Target, the ribonuclease VapC from Thermococcaceae: MKVYVDVNVLYYFLTANEEFGERARDLLERYSGNMITSALTVWQLYILFRRQKTKLNITDILLDLGIEVVPLTMEILRNAERCKKLDFDDALHYATMRAHGIRTILSNDKDFDKVDVERVF

Starting binder, a 115-residue nanobody: QVQLQESGGGLVQAGGSLRLSCAVSGIPISFALMYWYRQAPGKQRELVAIIGFLGRTKYADSAKGRFTISRDNTKNTVYLQMDNLKPEDTAVYYCNAIYDLEEYWGQGTQVTVSS

Predicted complex (target, then binder):
């Protein structure tokens, strides 16, 4: 069963966050081989790491983690615009989950409790 | 400071085995992507094996079936078990890590396989 991985879990893991890094690692291990995220998430990670002048590609890192990256389509964009319960970034993640029949999100963002998904953190 | 220290290289007869170690200090390998590379004289450095953040392994075609990458998070050490060695495996072997999107390299260990 596939789960959707939110940017905050990836960020906590990749930075070895003092408070949440181990929790994020345990989640990624638990769902290894069954993880999906959005092209939006890749963009968000590049923004978060923009001060680091590294030659490393975020997409290669996600591939190594066994996380499938799916496209951000016009249909997903339109469905996100119709979602009034979430801000637009979260609405895009949610619309992506729906487009792929995914009901579980790995996320520390409690705003996902407002929609019909199971949030795990 | 982050330090990657390779060991276990040496001279071995064709068909023999060696086990390389990469002892890591300054970062926990449980949050790192770990690699073995090698570089033969006059050649470009080439990937040999990867052990990913979550323990998934991948191998270059030249290494498949003969080499095994592993790690021990409690010793903060990565290993490369090399079996059925061939003269073309002669190279300096390097440990490489990605942690917090930064890249770190060891100094290398020489492996020489004689006919």
């Amino acid at each position: 069963m596939k789960v959707y991985v939110d940017v905050n879990v990836l960020y906590y893991f990749l930075t070895a966050n003092e408070e949440f890094g181990e929790r994020a690692r345990d989640l990624l291990e638990r769902y290894s081989g069954n993880m999906i995220t959005s092209a939006l998430t890749v963009w968000q990670l590049y923004i978060l790491f923009r001060r680091q002048k590294t030659k490393l590609n975020i997409t290669d890192i996600l591939l190594d983690l066994g996380i499938e990256v799916v496209p951000l389509t016009m249909e997903i964009l339109r469905n996100a615009e119709r979602c009034k319960k979430l801000d637009f970034d979260d609405a895009l993640h949610y619309a992506t989950m729906r487009a792929h029949g995914i009901r579980t999100i790995l996320s520390n963002d409690k705003d996902f409790d407002k929609v019909d998904v199971e949030r795990v953190f | 400071q982050v330090q990657l220290q390779e060991s276990g290289g040496g001279l071995v007869q064709a068909g023999g085995s060696l086990r390389l170690s990469c002892a890591v200090s300054g970062i926990p390998i449980s949050f790192a992507l770990m690699y073995w590379y090698r570089q033969a004289p006059g050649k470009q450095r080439e990937l040999v094996a990867i052990i990913g953040f979550l323990g998934r392994t991948k191998y270059a075609d030249s290494a498949k079936g003969r080499f095994t990458i592993s790690r021990d998070n409690t010793k903060n050490t990565v290993y490369l078990q090399m079996d059925n060695l061939k003269p073309e495996d002669t190279a300096v072997y390097y440990c490489n890590a990605i942690y917090d999107l930064e890249e770190y390299w060891g100094q290398g260990t020489q492996v020489t396989v004689s006919s």

The target site combines hydrophobic helix residues (F13, L14, L28, I58, I61, L65), charged ones (E22, R25, D64), and loops carrying A16, F49 and Q52 through L56. The nanobody meets it with all three binding loops, CDR1 to CDR3. Numbering is sequential along each chain and follows no antibody scheme.

All structures here are computed, and outcomes reflect predicted interface scores rather than measured affinities. Each mutant carries substitutions in the best binder so far, called the parent.

## Mutant 1

What does K58->L + D100->S do? It ranks worse than the parent. In CDR3, S100 keeps the hydrogen bonds that D100 makes to target L14 and Q52, while CDR2 position 58 loses only a faint contact with target L63. These small differences do not explain the drop.

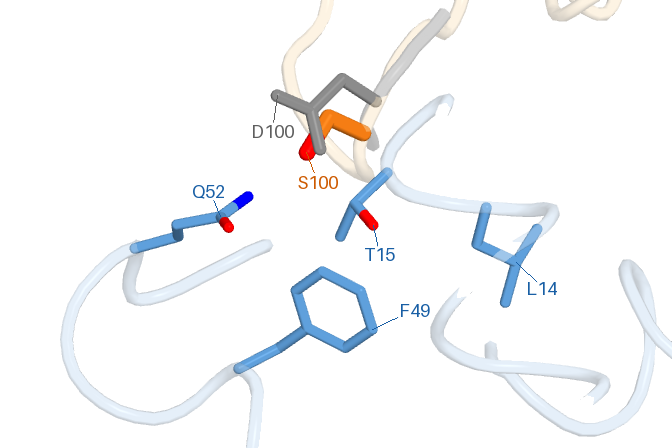
D100->S beside target L14, T15, F49 and Q52, with the old side chain gray, the new one orange and target residues blue. Throughout, dashed lines are the polar contacts of just the one model drawn; the text counts only contacts that most of the models share.

## Mutant 2

How does P28->T + F31->K fare in CDR1? It is far inferior by the score, and no reliable pose emerges. Binder P28 has no steady contact, but F31 lies against target F13, A16, G21, E22 and R25. Trading that ring for a charge is the likelier cause, though neither substitution is tested alone.

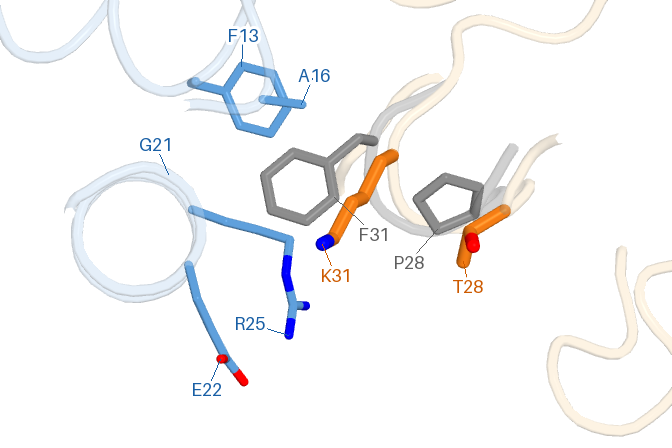
P28->T + F31->K near target F13, A16, E22 and R25.

## Mutant 3

What follows from L33->D, also in CDR1? It is predicted to weaken binding greatly. The leucine rests on target D64, so aspartate would put two negative charges together. Repulsion may be why the complex can no longer be modelled with confidence.

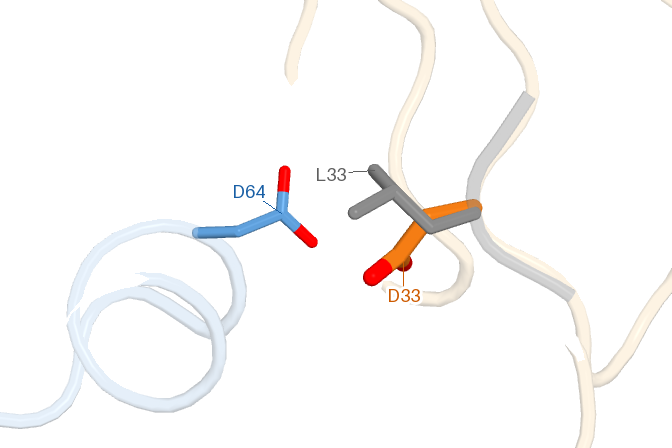
L33->D laid onto the parent's pose beside target D64.

## Mutant 4

Does D100->Y change the ranking? It leaves it about level, and the parent stays. Tyrosine adds packing against target T15, F49 and Q52 and keeps the hydrogen bond to Q52, but loses the backbone pairing with L14. The gain and loss may cancel.

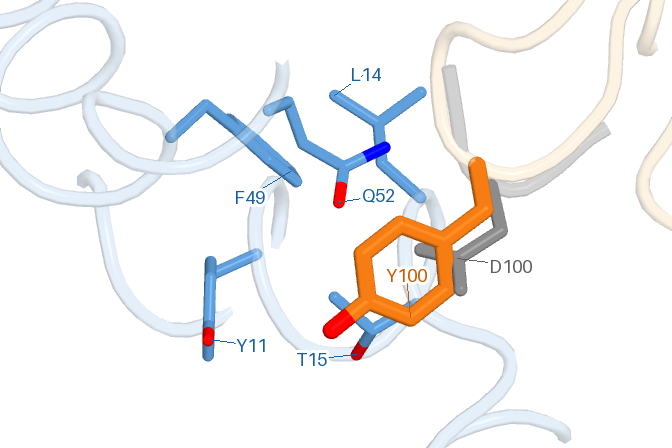
D100->Y among target L14, T15, F49 and Q52.

## Mutant 5

Where does G52->K + L101->D land? It ranks far worse, with no dependable pose. In the parent, G52 of CDR2 grazes target D64, and L101 of CDR3 nestles against target F49 and I58. Burying a carboxylate among those nonpolar groups is probably costly, although the lysine may contribute.

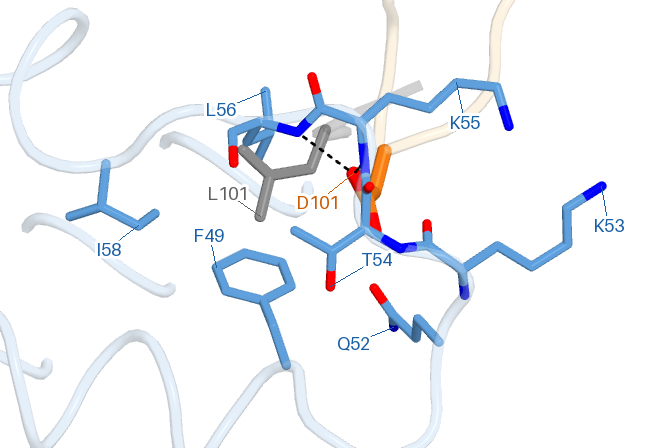
L101->D near target F49, T54, L56 and I58.

## Mutant 6

What about L33->N + L54->I? Predicted binding is much weaker, and the placement becomes uncertain. The parent's L33 touches target D64, while L54 in CDR2 covers target L28 and L65. A shorter polar group at the first position or earlier branching at the second could spoil the fit.

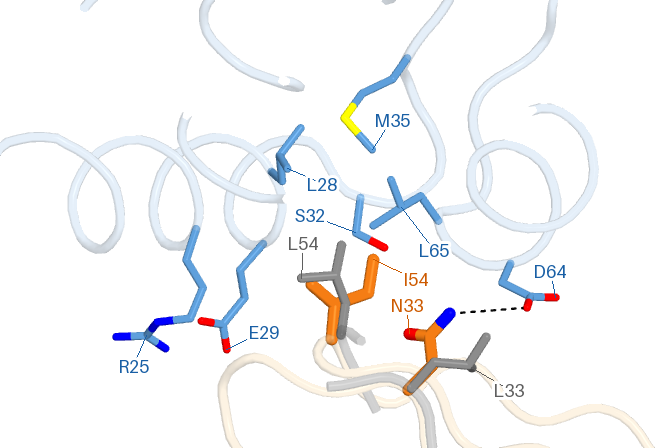
L33->N + L54->I with target L28, D64 and L65.

## Mutant 7

How does CDR2 respond to I50->F + R56->E? The mutant is far inferior by the score and lacks a trustworthy pose. Both original residues only skim the target, around D64, so their contacts explain little. Crowding by the ring or repulsion of the glutamate is possible.

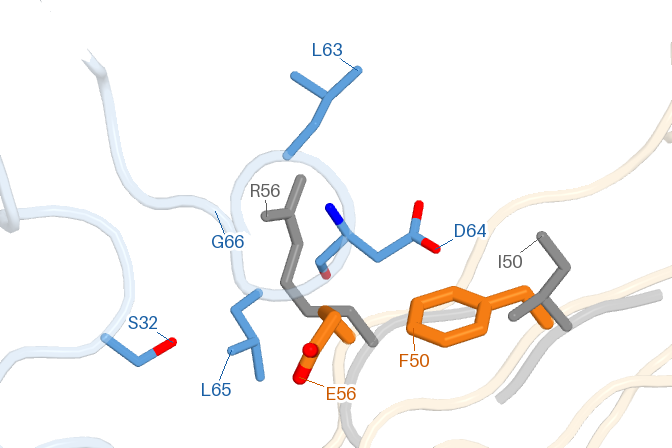
I50->F + R56->E near target S32, D64 and L65.

## Mutant 8

What happens with G52->L? It is predicted to strengthen binding and becomes the parent. Where glycine hardly reaches target D64, leucine lies against both D64 and L65, plausibly filling spare room. Hydrogen bonds also appear from the backbone of binder L54 to target E29, and from binder K58 to the backbone of target L63.

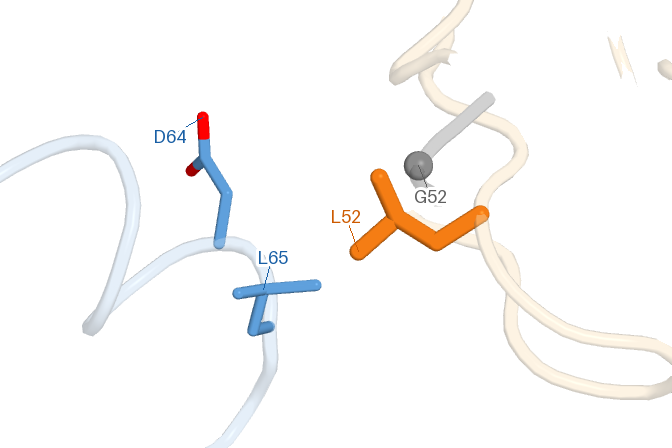
G52->L beside target D64 and L65.

## Mutant 9

How does Y35->S + R56->G compare with this parent? It ranks far worse and cannot be placed reliably. Y35 in CDR1 touches and hydrogen-bonds to target D64, which serine is probably too short to reach. Binder R56 makes only glancing contacts, but its removal may also matter.

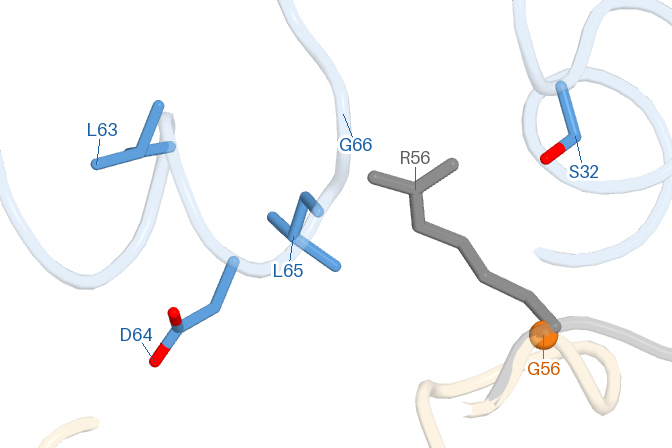
R56->G laid onto the parent's pose near target S32, D64 and L65.

## Mutant 10

And Y35->W alone? A large loss of binding is predicted. Tryptophan makes no steady target contact, so the hydrogen bond to target D64 disappears, and packing rearranges around binder L33, F53 and L54. Aromatic character alone seems unable to replace the tyrosine in this parent.

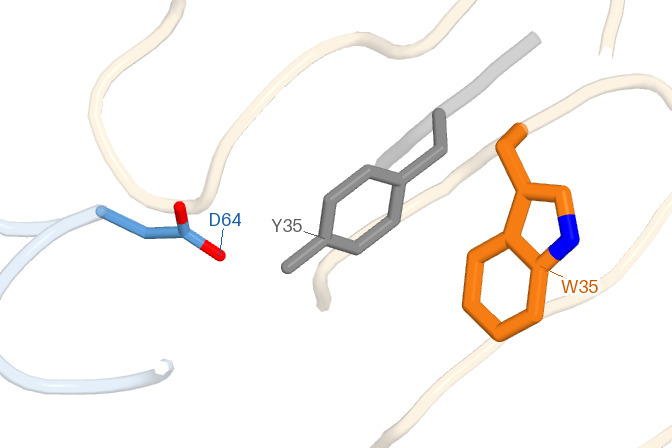
Y35->W with target D64.

## Mutant 11

What comes of L33->R + Y99->F? It is superior by the score, and both substitutions carry forward. Position 33 trades packing on target I61 and L65 for contact with L56 and a salt bridge to D64. In CDR3, F99 keeps target A16 and adds T15.

The pose shifts: binder Y35 gives up its hydrogen bond to target D64 and, with framework Y37, settles against target K55. The new charge pair is an appealing explanation, consistent with the L33->D result, but its share is not isolated.

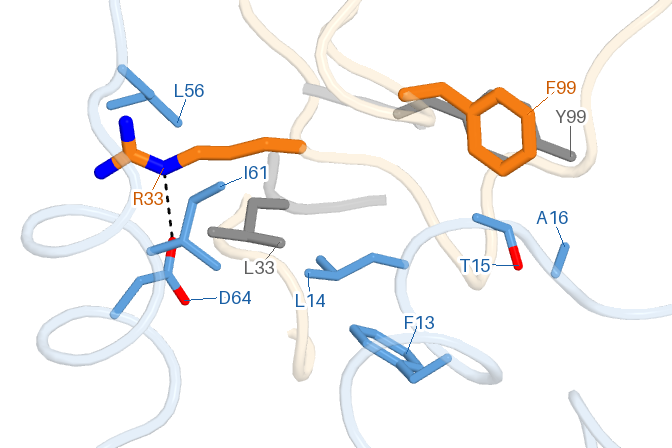
L33->R + Y99->F with target T15, A16, L56, I61 and D64.

## Mutant 12

Does L101->I make a difference? It ranks worse. Leucine reaches target F49, Q52, I58 and I61, whereas its isomer meets F49 and T54. Binder Y37 also loses target K55. Branching nearer the backbone seems to keep the side chain from the hydrophobic helix residues.

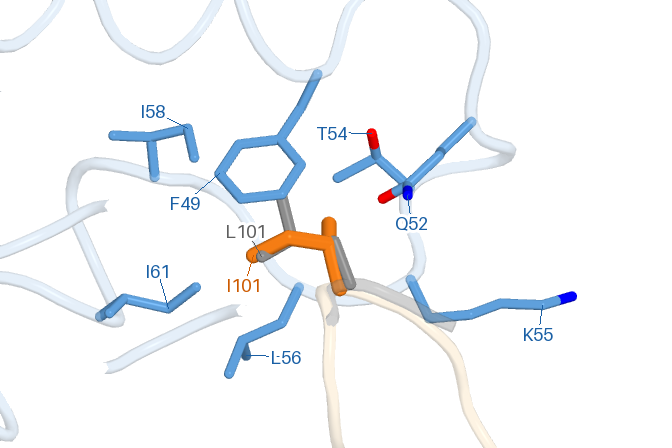
L101->I among target F49, Q52, T54, I58 and I61.

## Mutant 13

How does I98->L + L101->R play out in CDR3? It is predicted to weaken binding sharply, leaving no credible pose. The parent's I98 lies along target T54, K55 and L56, and its L101 occupies a largely nonpolar patch. Arginine probably suits that patch poorly, though reshaping position 98 could add to the damage.

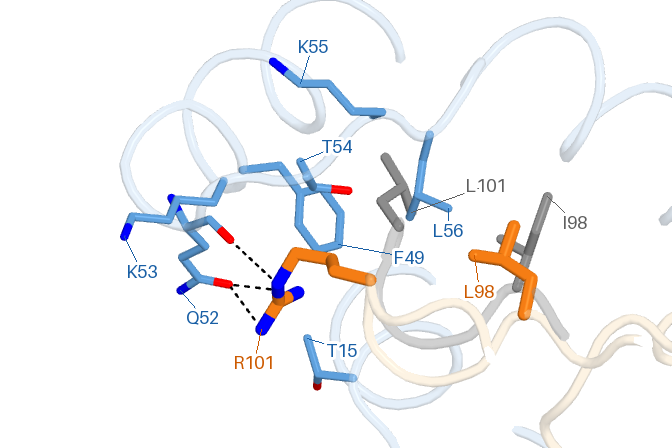
I98->L + L101->R near target F49, T54, K55 and L56.

## Mutant 14

What is the effect of Y35->R? The ranking is essentially unchanged, so the parent keeps its tyrosine. Arginine drops the contact with target K55 and finds no steady replacement, while other contacts come and go. Position 35 may matter less now that binder R33 engages target D64.

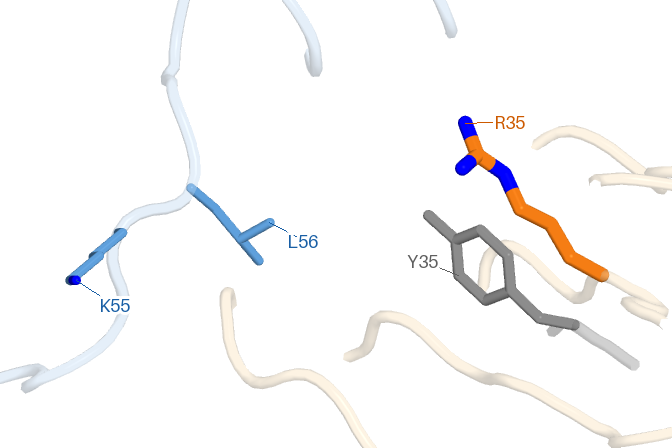
Y35->R beside target K55 and L56.

## Mutant 15

Where does F31->L + E103->N stand? It is far inferior by the score, with its pose unresolved. Leucine offers less surface than the ring that spans target F13 to R25, and asparagine cannot keep the salt bridge from E103 in CDR3 to target K55. Either loss could be responsible.

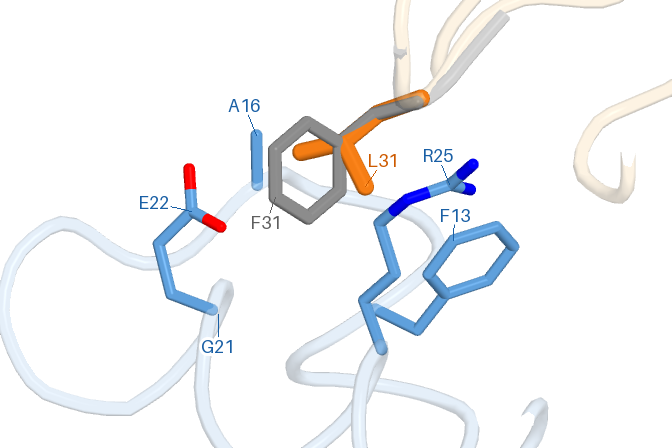
F31->L laid onto the parent's pose near target F13, A16, E22 and R25.

## Mutant 16

What does F53->I + L101->F bring? It ranks far worse, and no convincing complex is predicted. F53 in CDR2 contacts target F13, L14, L56, I61 and D64, a spread that isoleucine may be too small to cover. A ring at binder position 101 may in turn be too bulky.

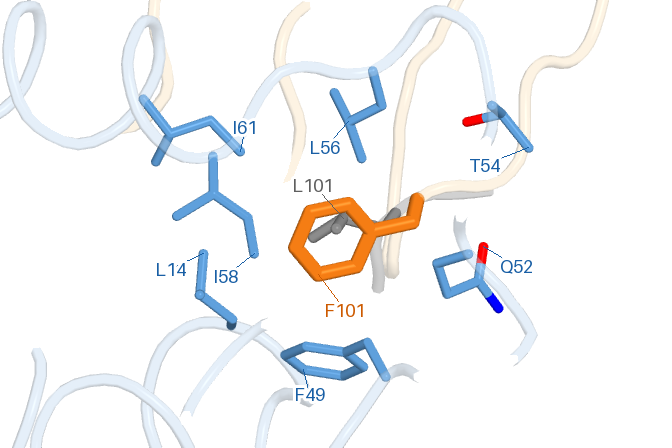
L101->F among target L14, F49, I58 and I61.

## Mutant 17

How does L52->V + L54->Q turn out? Binding is predicted to weaken greatly, and the pose is in doubt. Binder L52 leans on target D64, and binder L54 on target F13, L28 and L65. A polar amide on that hydrophobic surface is a plausible cause, but the valine cannot be excluded.

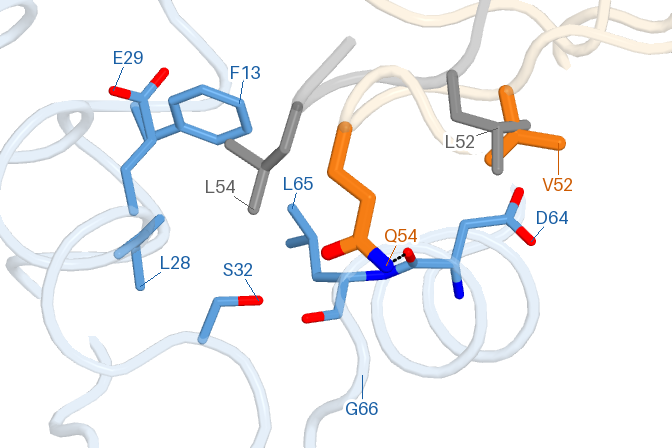
L52->V + L54->Q near target F13, L28, D64 and L65.

## Mutant 18

What results from P28->R + L52->G? It ranks better and becomes the parent. Proline only brushes target A16, whereas arginine hydrogen-bonds to that residue's backbone and forms a salt bridge with target E22. Binder S30 also gains contact with target R25, and binder Y37 a hydrogen bond to target K55. Glycine gives up most of the leucine's contact with target D64, so the new interactions may outweigh that loss, or the shifted pose may no longer need leucine.

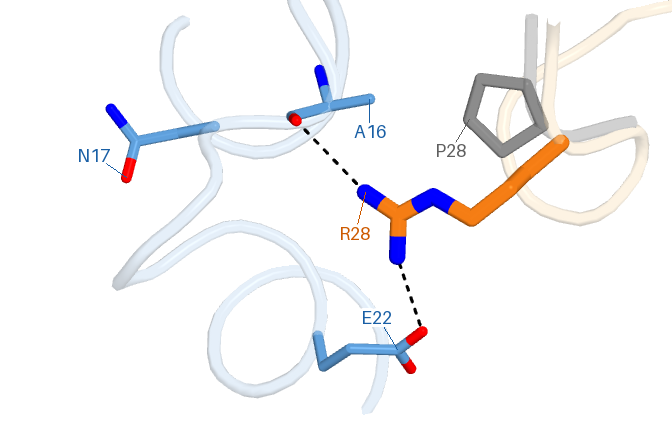
P28->R beside target A16, N17 and E22.

## What the target wants

The best design overall is mutant 18. It carries P28->R + L33->R + Y99->F relative to the start and ranks far better than it, with a confidently predicted interface.

Final binder: QVQLQESGGGLVQAGGSLRLSCAVSGIRISFARMYWYRQAPGKQRELVAIIGFLGRTKYADSAKGRFTISRDNTKNTVYLQMDNLKPEDTAVYYCNAIFDLEEYWGQGTQVTVSS

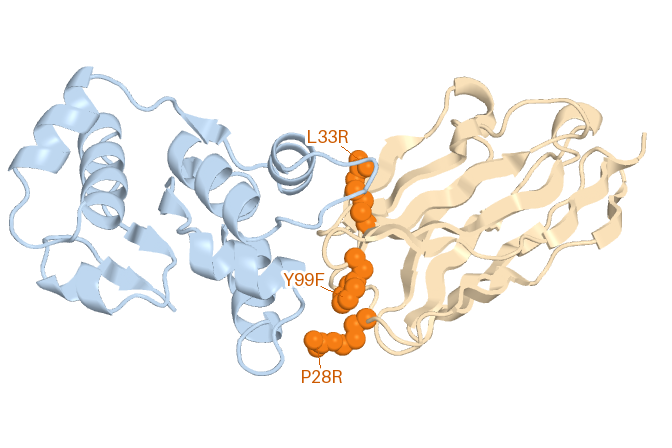
The final complex, with the target pale blue, the binder pale orange and side chains that differ from the start as orange spheres.

The predictions favor a hydrophobic core of closely fitted shapes. Binder F31 and F53 supply rings that both meet target F13, while binder L54 covers target L28 and L65. In CDR3, I98 follows the target loop from T54 to L56, and L101 reaches target F49 and I61, where even isoleucine does worse. Binder position 100 hydrogen-bonds through its backbone and accepts tyrosine as well as aspartate.

Around that core, they favor complementary charges: binder R28 with target E22, binder R33 with target D64, and binder E103 with target K55, which also takes hydrogen bonds from binder Y37 and N96. Preferences at binder positions 35 and 52 appear to depend on the pose.

They disfavor an acid facing target D64. Mutants that put charged or polar groups into the core, or shrink its rings, also rank far worse, although each carries a second substitution that may share the blame.